Mutating an antibody Fv against IscA

The target is IscA, an iron-binding protein of Fe-S cluster assembly, from Rhodothermus: MKLRLTERDLRLRLEADDLEMLRQTGRVELATPFDAQTAFTCTLRIDAQTAVPVAHLDGSRLTVLLPTDEARQWLDSDQIGIEARQSAGPNRTLKLLIEKDIGCRHKPQARPSDATVEH

The starting binder is an antibody Fv, with VH and VL chains: VH: EVQLVQSGAEVKKPGSSVKVSCKASGGTFSGSAISWVRQAPGQGLEWMGGILVAGGLTNYAQKFQGRVTITADESTSTAYMELSSLRSEDTAVYYCARIYSDDFNDAINYGSWGQGTLVTVSS VL: NFMLTQPHSVSESPGKTVTISCTRSSGNIDSNFIYWYQQRPGSAPTTVIYRDDERPSGVPDRFSGSIDSSSNSASLTISGLKTEDEADYYCQSRDTSINSKVFGGGTKLTVL

Predicted complex (target, then binder):
């Protein structure tokens, strides 16, 4: 799973294995260790209680929640991504983009190790 | 640089079928979602359905369910929409529209539209 | 199921500003992004606003989009109107409950 953060956007991109993990378990996690004791984590989770897609940041833990019906429908449809927005304070909006990685894969030698975090 | 070229206009009789092609050039076809949208004369845009090319996942508007079939051929970079049991009210211009995402650092494609294909259904 | 309601027509003079509304009939406008398409007579549609307020490359910054959650509506605003802006304009969103794209009825913009 790849994460991109800008001042306006939170974007997650899920590869085939991430999509399958989300189908089977209802969650996918990215963890970036910074030292022996601290890591940044981003968890994408299907949630039965949220009415809308939403992101929460608690310290070094970023959690993105998807409504159950919307997530299942998205996973099984032609829809590239779930698109939503949330208030990020007065006159500020954070866009949420949870997207399938549908890029062309000509050969299976693509390396899955390149997690990219933009600052 | 991303272009969608559709097949030519067709005249059809009621009860027949039509298959419209939409050939993509530029960008990655397998990284695309293709929507089909129609417009009856003097009317607005109406979504018919779409396909996610890489997985072949389709979705159809309820109005067209059972009459529309959307397919894609990656070897020719071509999407197809077939509408069966044609009626006079199916007379419209049929558009394909492409949404694709290439690189994680790029914005999602905002949509290229084909030039449209006029389908006339008349006796 | 919801509808997106647009005015049938709007008109304004060159150099002025026009706003085209797009009102969602049920559910929250905030549930999905709003897209805006321009269609000149005899031409295919083109995207002028995506994801509520973003412009594709080549679209002038005099085109802007906004959302008003309190009125359950989106707006396309065109400032510094030019005669080339005379077209039909459609808003579009996704109805997640039926997994479908929904278009507004369209607005004919006349530049006098």
């Amino acid at each position: 799973m790849k994460l991109r953060l800008t001042e306006r956007d939170l974007r997650l991109r899920l590869e085939a294995d991430d999509l399958e993990m989300l189908r089977q378990t209802g969650r996918v996690e990215l963890a970036t260790p910074f030292d022996a004791q601290t890591a940044f984590t981003c968890t994408l989770r299907i949630d039965a209680q949220t009415a809308v897609p939403v992101a929460h940041l608690d310290g070094s833990r970023l959690t993105v929640l998807l409504p159950t019906d919307e997530a299942r429908q998205w996973l099984d449809s032609d829809q590239i991504g779930i698109e939503a927005r949330q208030s990020a304070g007065p006159n500020r909006t954070l866009k949420l983009l949870i997207e399938k990685d549908i890029g062309c894969r000509h050969k299976p030698q693509a390396r899955p190790s390149d997690a990219t975090v933009e600052h | 640089e991303v272009q969608l070229v559709q097949s030519g206009a067709e005249v059809k009789k009621p009860g027949s079928s039509v298959k419209v092609s939409c050939k993509a050039s530029g960008g990655t076809f397998s990284g695309s979602a293709i929507s089909w949208v129609r417009q009856a004369p003097g009317q607005g845009l109406e979504w018919m359905g779409g396909i996610l090319v890489a997985g072949g996942l389709t979705n159809y508007a309820q109005k067209f369910q059972g009459r529309v079939t959307i397919t894609a051929d990656e070897s020719t970079s071509t999407a197809y929409m077939e509408l069966s049991s044609l009626r006079s009210e199916d007379t419209a211009v049929y558009y394909c529209a492409r949404i694709y995402s290439d690189d994680f650092n790029d914005a999602i494609n905002y949509g290229s539209w084909g030039q449209g294909t006029l389908v006339t259904v008349s006796s | 199921n919801f509808m997106l309601t647009q005015p049938h027509s709007v008109s304004e003079s060159p150099g002025k500003t026009v706003t085209i509304s797009c009102t969602r009939s049920s559910g929250n406008i905030d549930s999905n992004f709003i897209y805006w398409y321009q269609q000149r007579p005899g031409s295919a549609p083109t995207t002028v606003i995506y994801r509520d307020d973003e412009r594709p490359s080549g679209v002038p910054d005099r085109f802007s989009g906004s959302i008003d959650s309190s009125s359950n509506s989106a707006s396309l605003t065109i400032s510094g109107l030019k005669t080339e802006d005379e077209a039909d304009y459609y808003c579009q969103s996704r109805d997640t409950s039926i997994n479908s794209k929904v278009f507004g009825g369209g607005t004919k913009l006349t530049v006098l």

The site is rich in charge. The target's strands present Arg11, Arg13, Glu83, Arg85 and Lys95, a helix carries Glu70, and loops offer Asp78 and the hydrophobic Ile80 and Ile102. Binder residues are marked VH or VL and numbered sequentially along each chain; unmarked residues are the target's. Every structure and effect on binding here is computed, reflecting a prediction model's judgment of the interface rather than a measurement.

We begin with tryptophan in place of VH Asn105 and leucine in place of VL Arg94. The pair is predicted to weaken binding. VH Asn105 only grazes Arg4, but VL Arg94 forms a salt bridge with Asp78 and a hydrogen bond to Gln79. Leucine can make neither, which may matter, although the model cannot place this design reliably. The starting Fv remains the parent sequence, the best so far, on which we build.

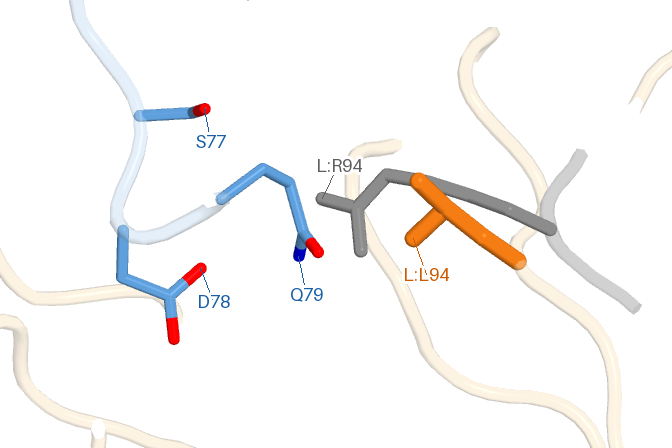
Leucine in place of VL Arg94 near Asp78 and Gln79, with the old side chain gray, the new one orange and target residues blue. The close-ups each come from a single predicted structure, whose polar contacts are dashed; a bond that most other predictions lack is treated as absent in the text.

Next comes tryptophan in place of VH Ile99. Predicted binding is essentially unchanged. The isoleucine rests against Ile80, whereas the larger ring only brushes it, so extra bulk seems to buy nothing. Isoleucine stays.

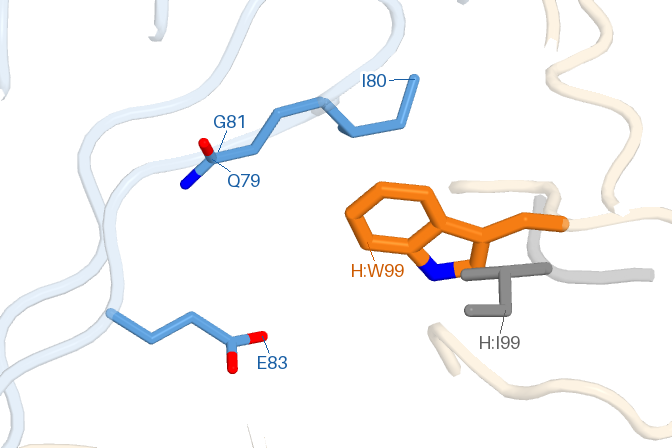
Tryptophan in place of VH Ile99, near Ile80 and Glu83.

Now take aspartate in place of VH Leu52, tyrosine in place of VL Phe33 and glutamate in place of VL Asp53. Predicted affinity is far lower, and we keep none of them. In the parent sequence, VH Leu52 lies against Asp78, Lys100 and Ile102, VL Phe33 covers the strands around Ala84 and Leu97, and VL Asp53 pairs with Arg8 and Lys95. A carboxylate beside Asp78 is a plausible culprit, but there is no dependable new structure to check.

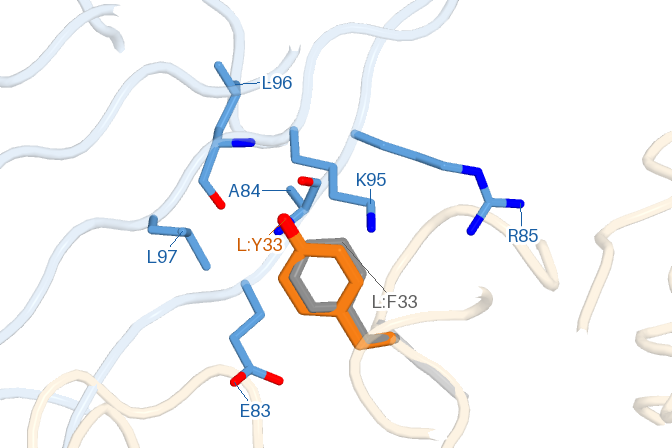
Tyrosine in place of VL Phe33, laid onto the earlier pose near Glu83, Arg85 and Leu97.

With alanine in place of VH Gly50, proline in place of VH Asn105 and leucine in place of VL Ile29, the Fv is much less likely to bind, by the model. The original residues only skim Asp78, Arg4 and Arg85, respectively, and the new pose is uncertain. Contacts do not explain the loss, and the parent sequence stands.

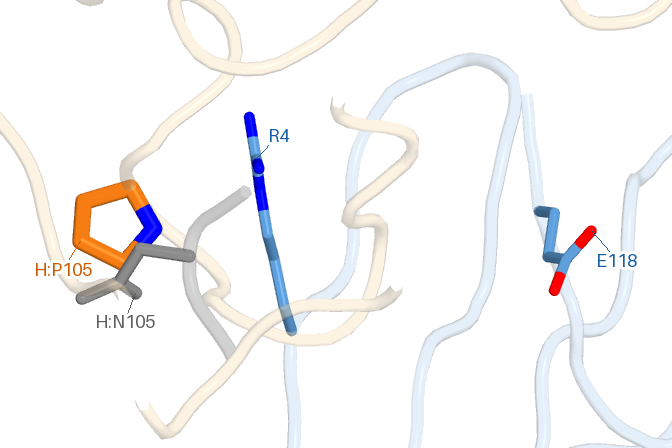
Proline in place of VH Asn105, near Arg4 and Glu118.

Arginine in place of VH Ser32, with glycine in place of VL Ser31, is expected to hurt badly and is set aside. The VH serine lightly touches Ile102, and the VL serine Glu83. The model settles on no clear complex, so crowding by arginine or loosening by glycine is only a guess.

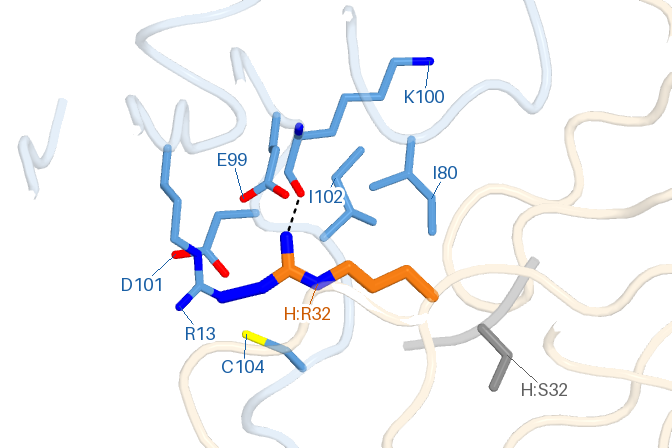
Arginine in place of VH Ser32, near Arg13, Glu99 and Ile102.

The next design has aspartate in place of both VH Gly50 and VH Leu52, and leucine in place of VL Asp52. Predicted binding is sharply reduced, so the parent sequence stays. Both VH positions sit by Asp78, where acids could be repelled, and leucine cannot keep the salt bridge from VL Asp52 to Arg85. Without a trustworthy pose, either explanation remains open.

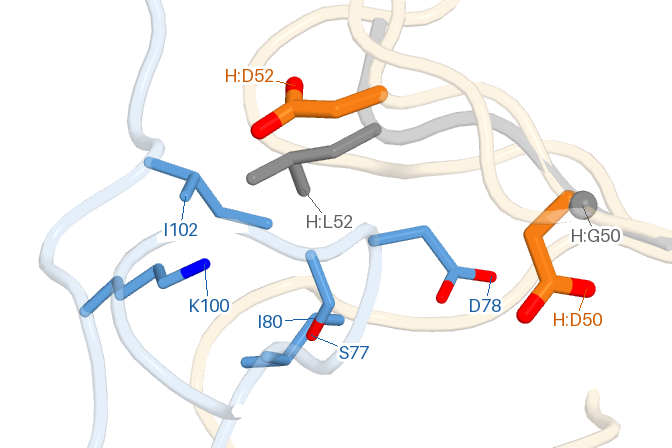
Aspartates in place of VH Leu52 and VH Gly50, laid onto the earlier pose near Asp78, Ile80 and Ile102.

Consider alanine in place of VH Gly31 and glycine in place of VL Asp30. Predicted affinity is about the same. The VH backbone hydrogen bond to Ile102 and the VL salt bridge to Arg85 both fade to glancing contacts, suggesting that neither is essential. We leave the parent sequence as it is.

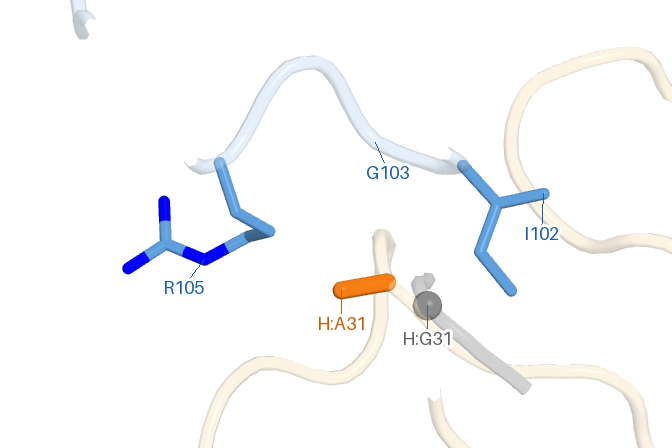
Alanine in place of VH Gly31, near Ile102 and Gly103.

Lysine in place of VL Thr96 is predicted to strengthen binding. The threonine, in the third VL loop, already leans on the helix at Glu70. Lysine keeps that contact and adds a salt bridge, which apparently outweighs a lost hydrogen bond between VL Arg94 and Gln79. This becomes the parent sequence.

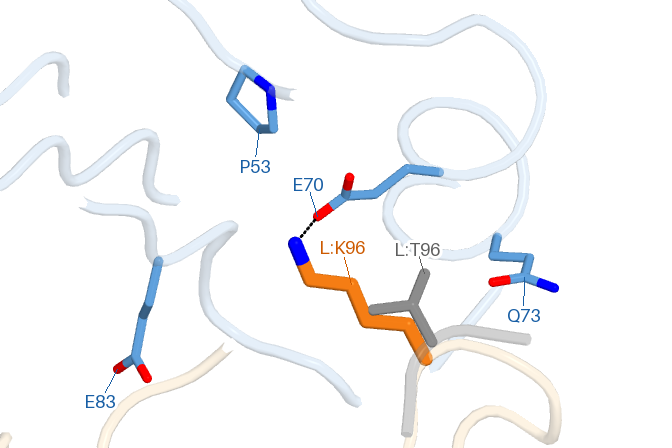
Lysine in place of VL Thr96, near Glu70 and Gln73.

From there we try lysine in place of VH Leu57 and serine in place of VL Lys96. Predicted affinity is much lower, and both are dropped. VH Leu57 sits against Asp76 and Ser77, where a lysine might look attractive, while serine gives up the charge facing Glu70. No reliable pose emerges to show what either does.

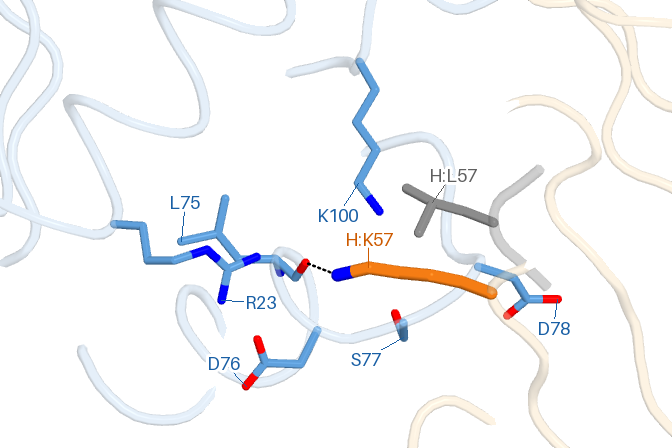
Lysine in place of VH Leu57, near Asp76 and Ser77.

Serine in place of VL Lys96, on its own, is expected to hurt. It still contacts Glu70 but loses the salt bridge, so lysine stays. The drop is smaller than for the pair, which suggests that lysine at VH 57 has a cost of its own.

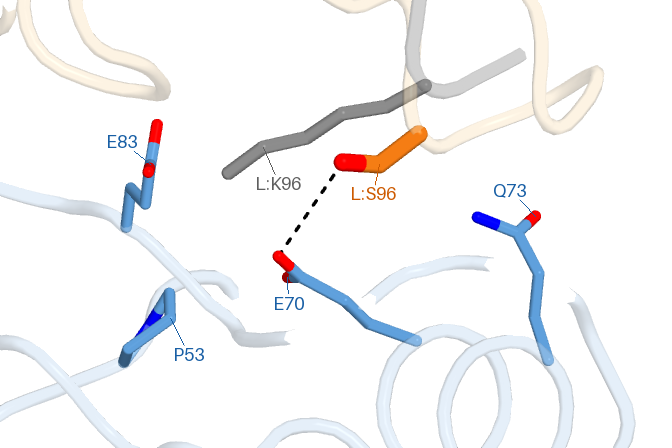
Serine in place of VL Lys96, near Glu70 and Gln73.

What about asparagine in place of VH Leu52? Predicted binding is greatly reduced. In this parent sequence the leucine nestles against Asp78 and Lys100, and with asparagine the model finds no convincing placement. The two are similar in size, so the position probably needs a nonpolar surface. We keep leucine.

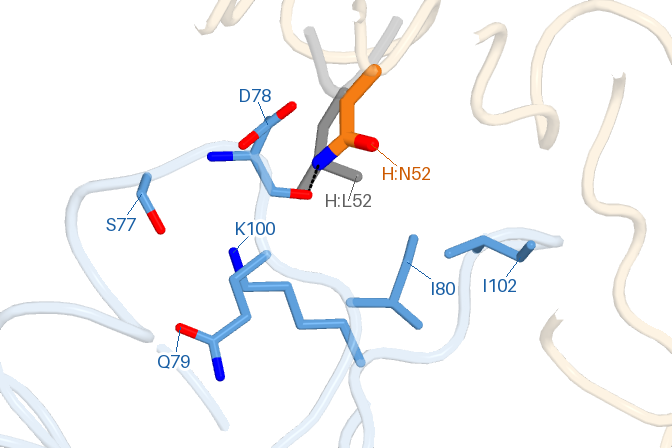
Asparagine in place of VH Leu52, near Asp78, Lys100 and Ile102.

Now we combine alanine in place of VH Gly31, aspartate in place of VH Phe104 and glycine in place of VL Asp30. This design is more likely to bind, by the model, and becomes the parent sequence. The pose shifts, with VH Ala31 meeting Gly103 and VL Gly30 making a backbone hydrogen bond to Arg85. The phenylalanine lies among Lys2, Arg4, Arg11 and Arg13, while its replacement holds no steady contact. An acid may suit that basic patch at a distance. The other two mutations are neutral together in the starting Fv, which points toward the aspartate without isolating it.

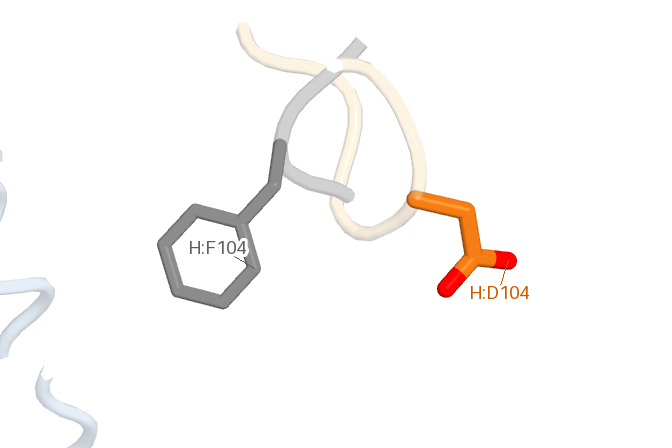
Aspartate in place of VH Phe104, with the old binder laid onto the new pose and no target residue close enough to draw.

Next are glycine in place of VH Asp103, arginine in place of VL Ser31 and serine in place of VL Lys96. Predicted binding is about unchanged, and none is adopted. Removing VH Asp103 ends a salt bridge to Arg105, but also a close approach to the like-charged Asp101. In a shifted pose, VL Arg31 takes over the bridge to Glu70 and VL Arg51 gains one to Glu83, so gains and losses may cancel.

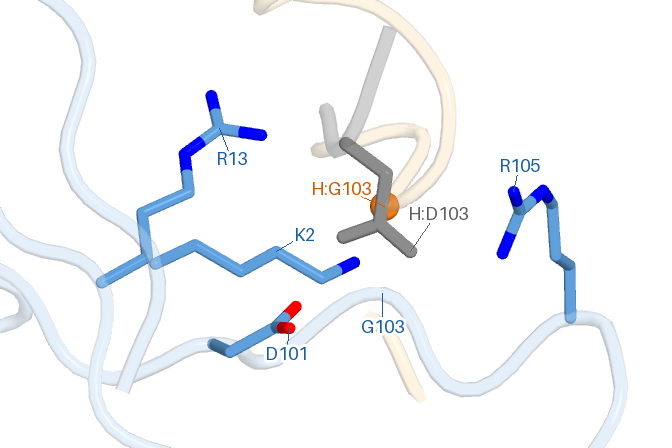
Glycine in place of VH Asp103, near Asp101, Gly103 and Arg105.

With just glycine in place of VH Asp103 and arginine in place of VL Ser31, predicted affinity is lower. VL Lys96 is still present, and VL Arg31 lies against Val52 without bridging to Glu70. The pose moves, and despite some new contacts it loses the Arg105 bridge, hydrogen bonds to Arg11 and Arg13, and the contact of VH Leu52 with Ile102. The parent sequence holds.

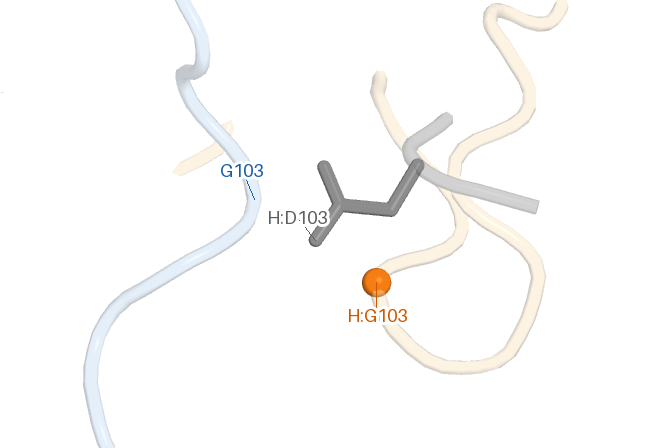
Glycine in place of VH Asp103 near the target's Gly103, with the old binder laid onto the new pose.

Glycine in place of VH Asp103, with serine in place of VL Lys96, is predicted to weaken binding and is not kept. The glycine makes a backbone hydrogen bond to Arg13 and VL Arg51 pairs with Glu83, but the bridges to Arg105 and Glu70 are gone. This suggests that VL Arg31 compensates for the missing lysine in the triple mutant.

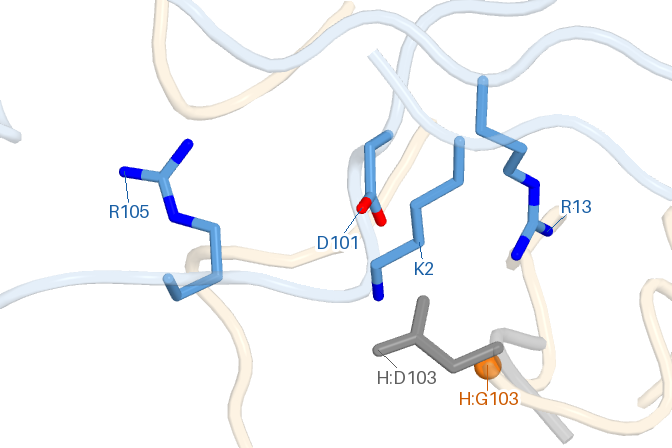
Glycine in place of VH Asp103, near Arg13, Asp101 and Arg105.

Now take proline in place of VH Asp106 and arginine in place of VL Ser31. Predicted binding is improved, and both are kept. The aspartate's salt bridge to Arg4 and backbone hydrogen bond to Arg11 give way to a proline ring resting on Arg11 and Leu97, while VL Arg31 finds no lasting partner. As the pose shifts, VH Asp102 gains a backbone hydrogen bond to Arg11, VH Asp103 pairs with Lys2, and framework VH Glu74 reaches Arg105. VL Arg51 also leaves the like-charged Arg11, though some packing elsewhere is lost. Proline may stiffen the third VH loop in a useful shape, but neither mutation is tested alone.

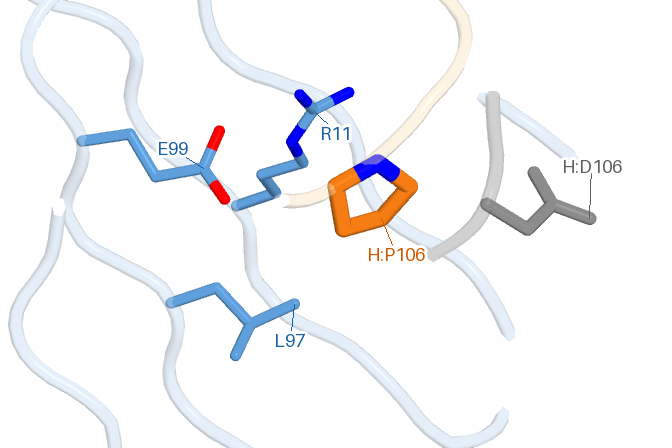
Proline in place of VH Asp106 near Arg11, Leu97 and Glu99, with the old binder laid onto the new pose.

That design is the best overall, with far higher predicted affinity than the start and a modelled interface of moderate confidence. It carries VH Ala31, VH Asp104, VH Pro106, VL Gly30, VL Arg31 and VL Lys96: VH: EVQLVQSGAEVKKPGSSVKVSCKASGGTFSASAISWVRQAPGQGLEWMGGILVAGGLTNYAQKFQGRVTITADESTSTAYMELSSLRSEDTAVYYCARIYSDDDNPAINYGSWGQGTLVTVSS VL: NFMLTQPHSVSESPGKTVTISCTRSSGNIGRNFIYWYQQRPGSAPTTVIYRDDERPSGVPDRFSGSIDSSSNSASLTISGLKTEDEADYYCQSRDKSINSKVFGGGTKLTVL

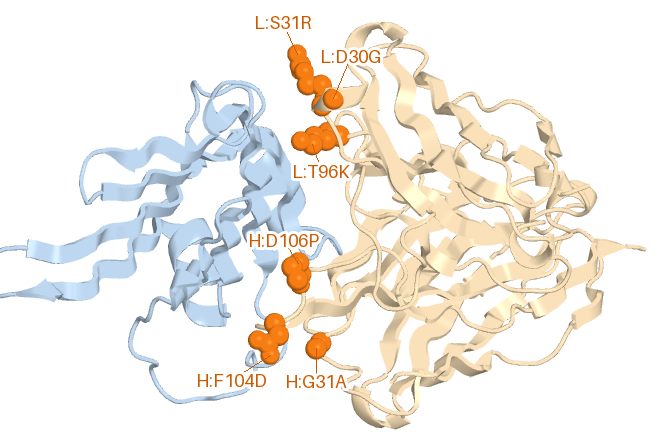
The final complex, with the target pale blue, the binder pale orange and side chains that differ from the start as orange spheres.

So what does IscA want from a binder? The predictions favor nonpolar contacts surrounded by matched charges. Keep leucine at VH 52 and VH 57 against the stretch from Asp76 to Asp78, and a hydrophobic residue at VH 99 on Ile80. The favored third VH loop offers acids at VH 103 and VH 104 to Lys2, Arg4 and Arg13, with proline at VH 106. A positive charge should reach Glu70, and lysine at VL 96 is the clearest single predicted gain. The best model also retains aromatic VL Phe33 on the strands and acids at VL 52 to 54 facing Arg85 and Lys95.

The predictions argue against asparagine or aspartate at VH 52, lysine at VH 57, and leaving Glu70 without a partner. Added acids near Asp78 and the loss of VL Arg94 or VL Asp52 also look unfavorable, though that evidence comes only from combined mutations.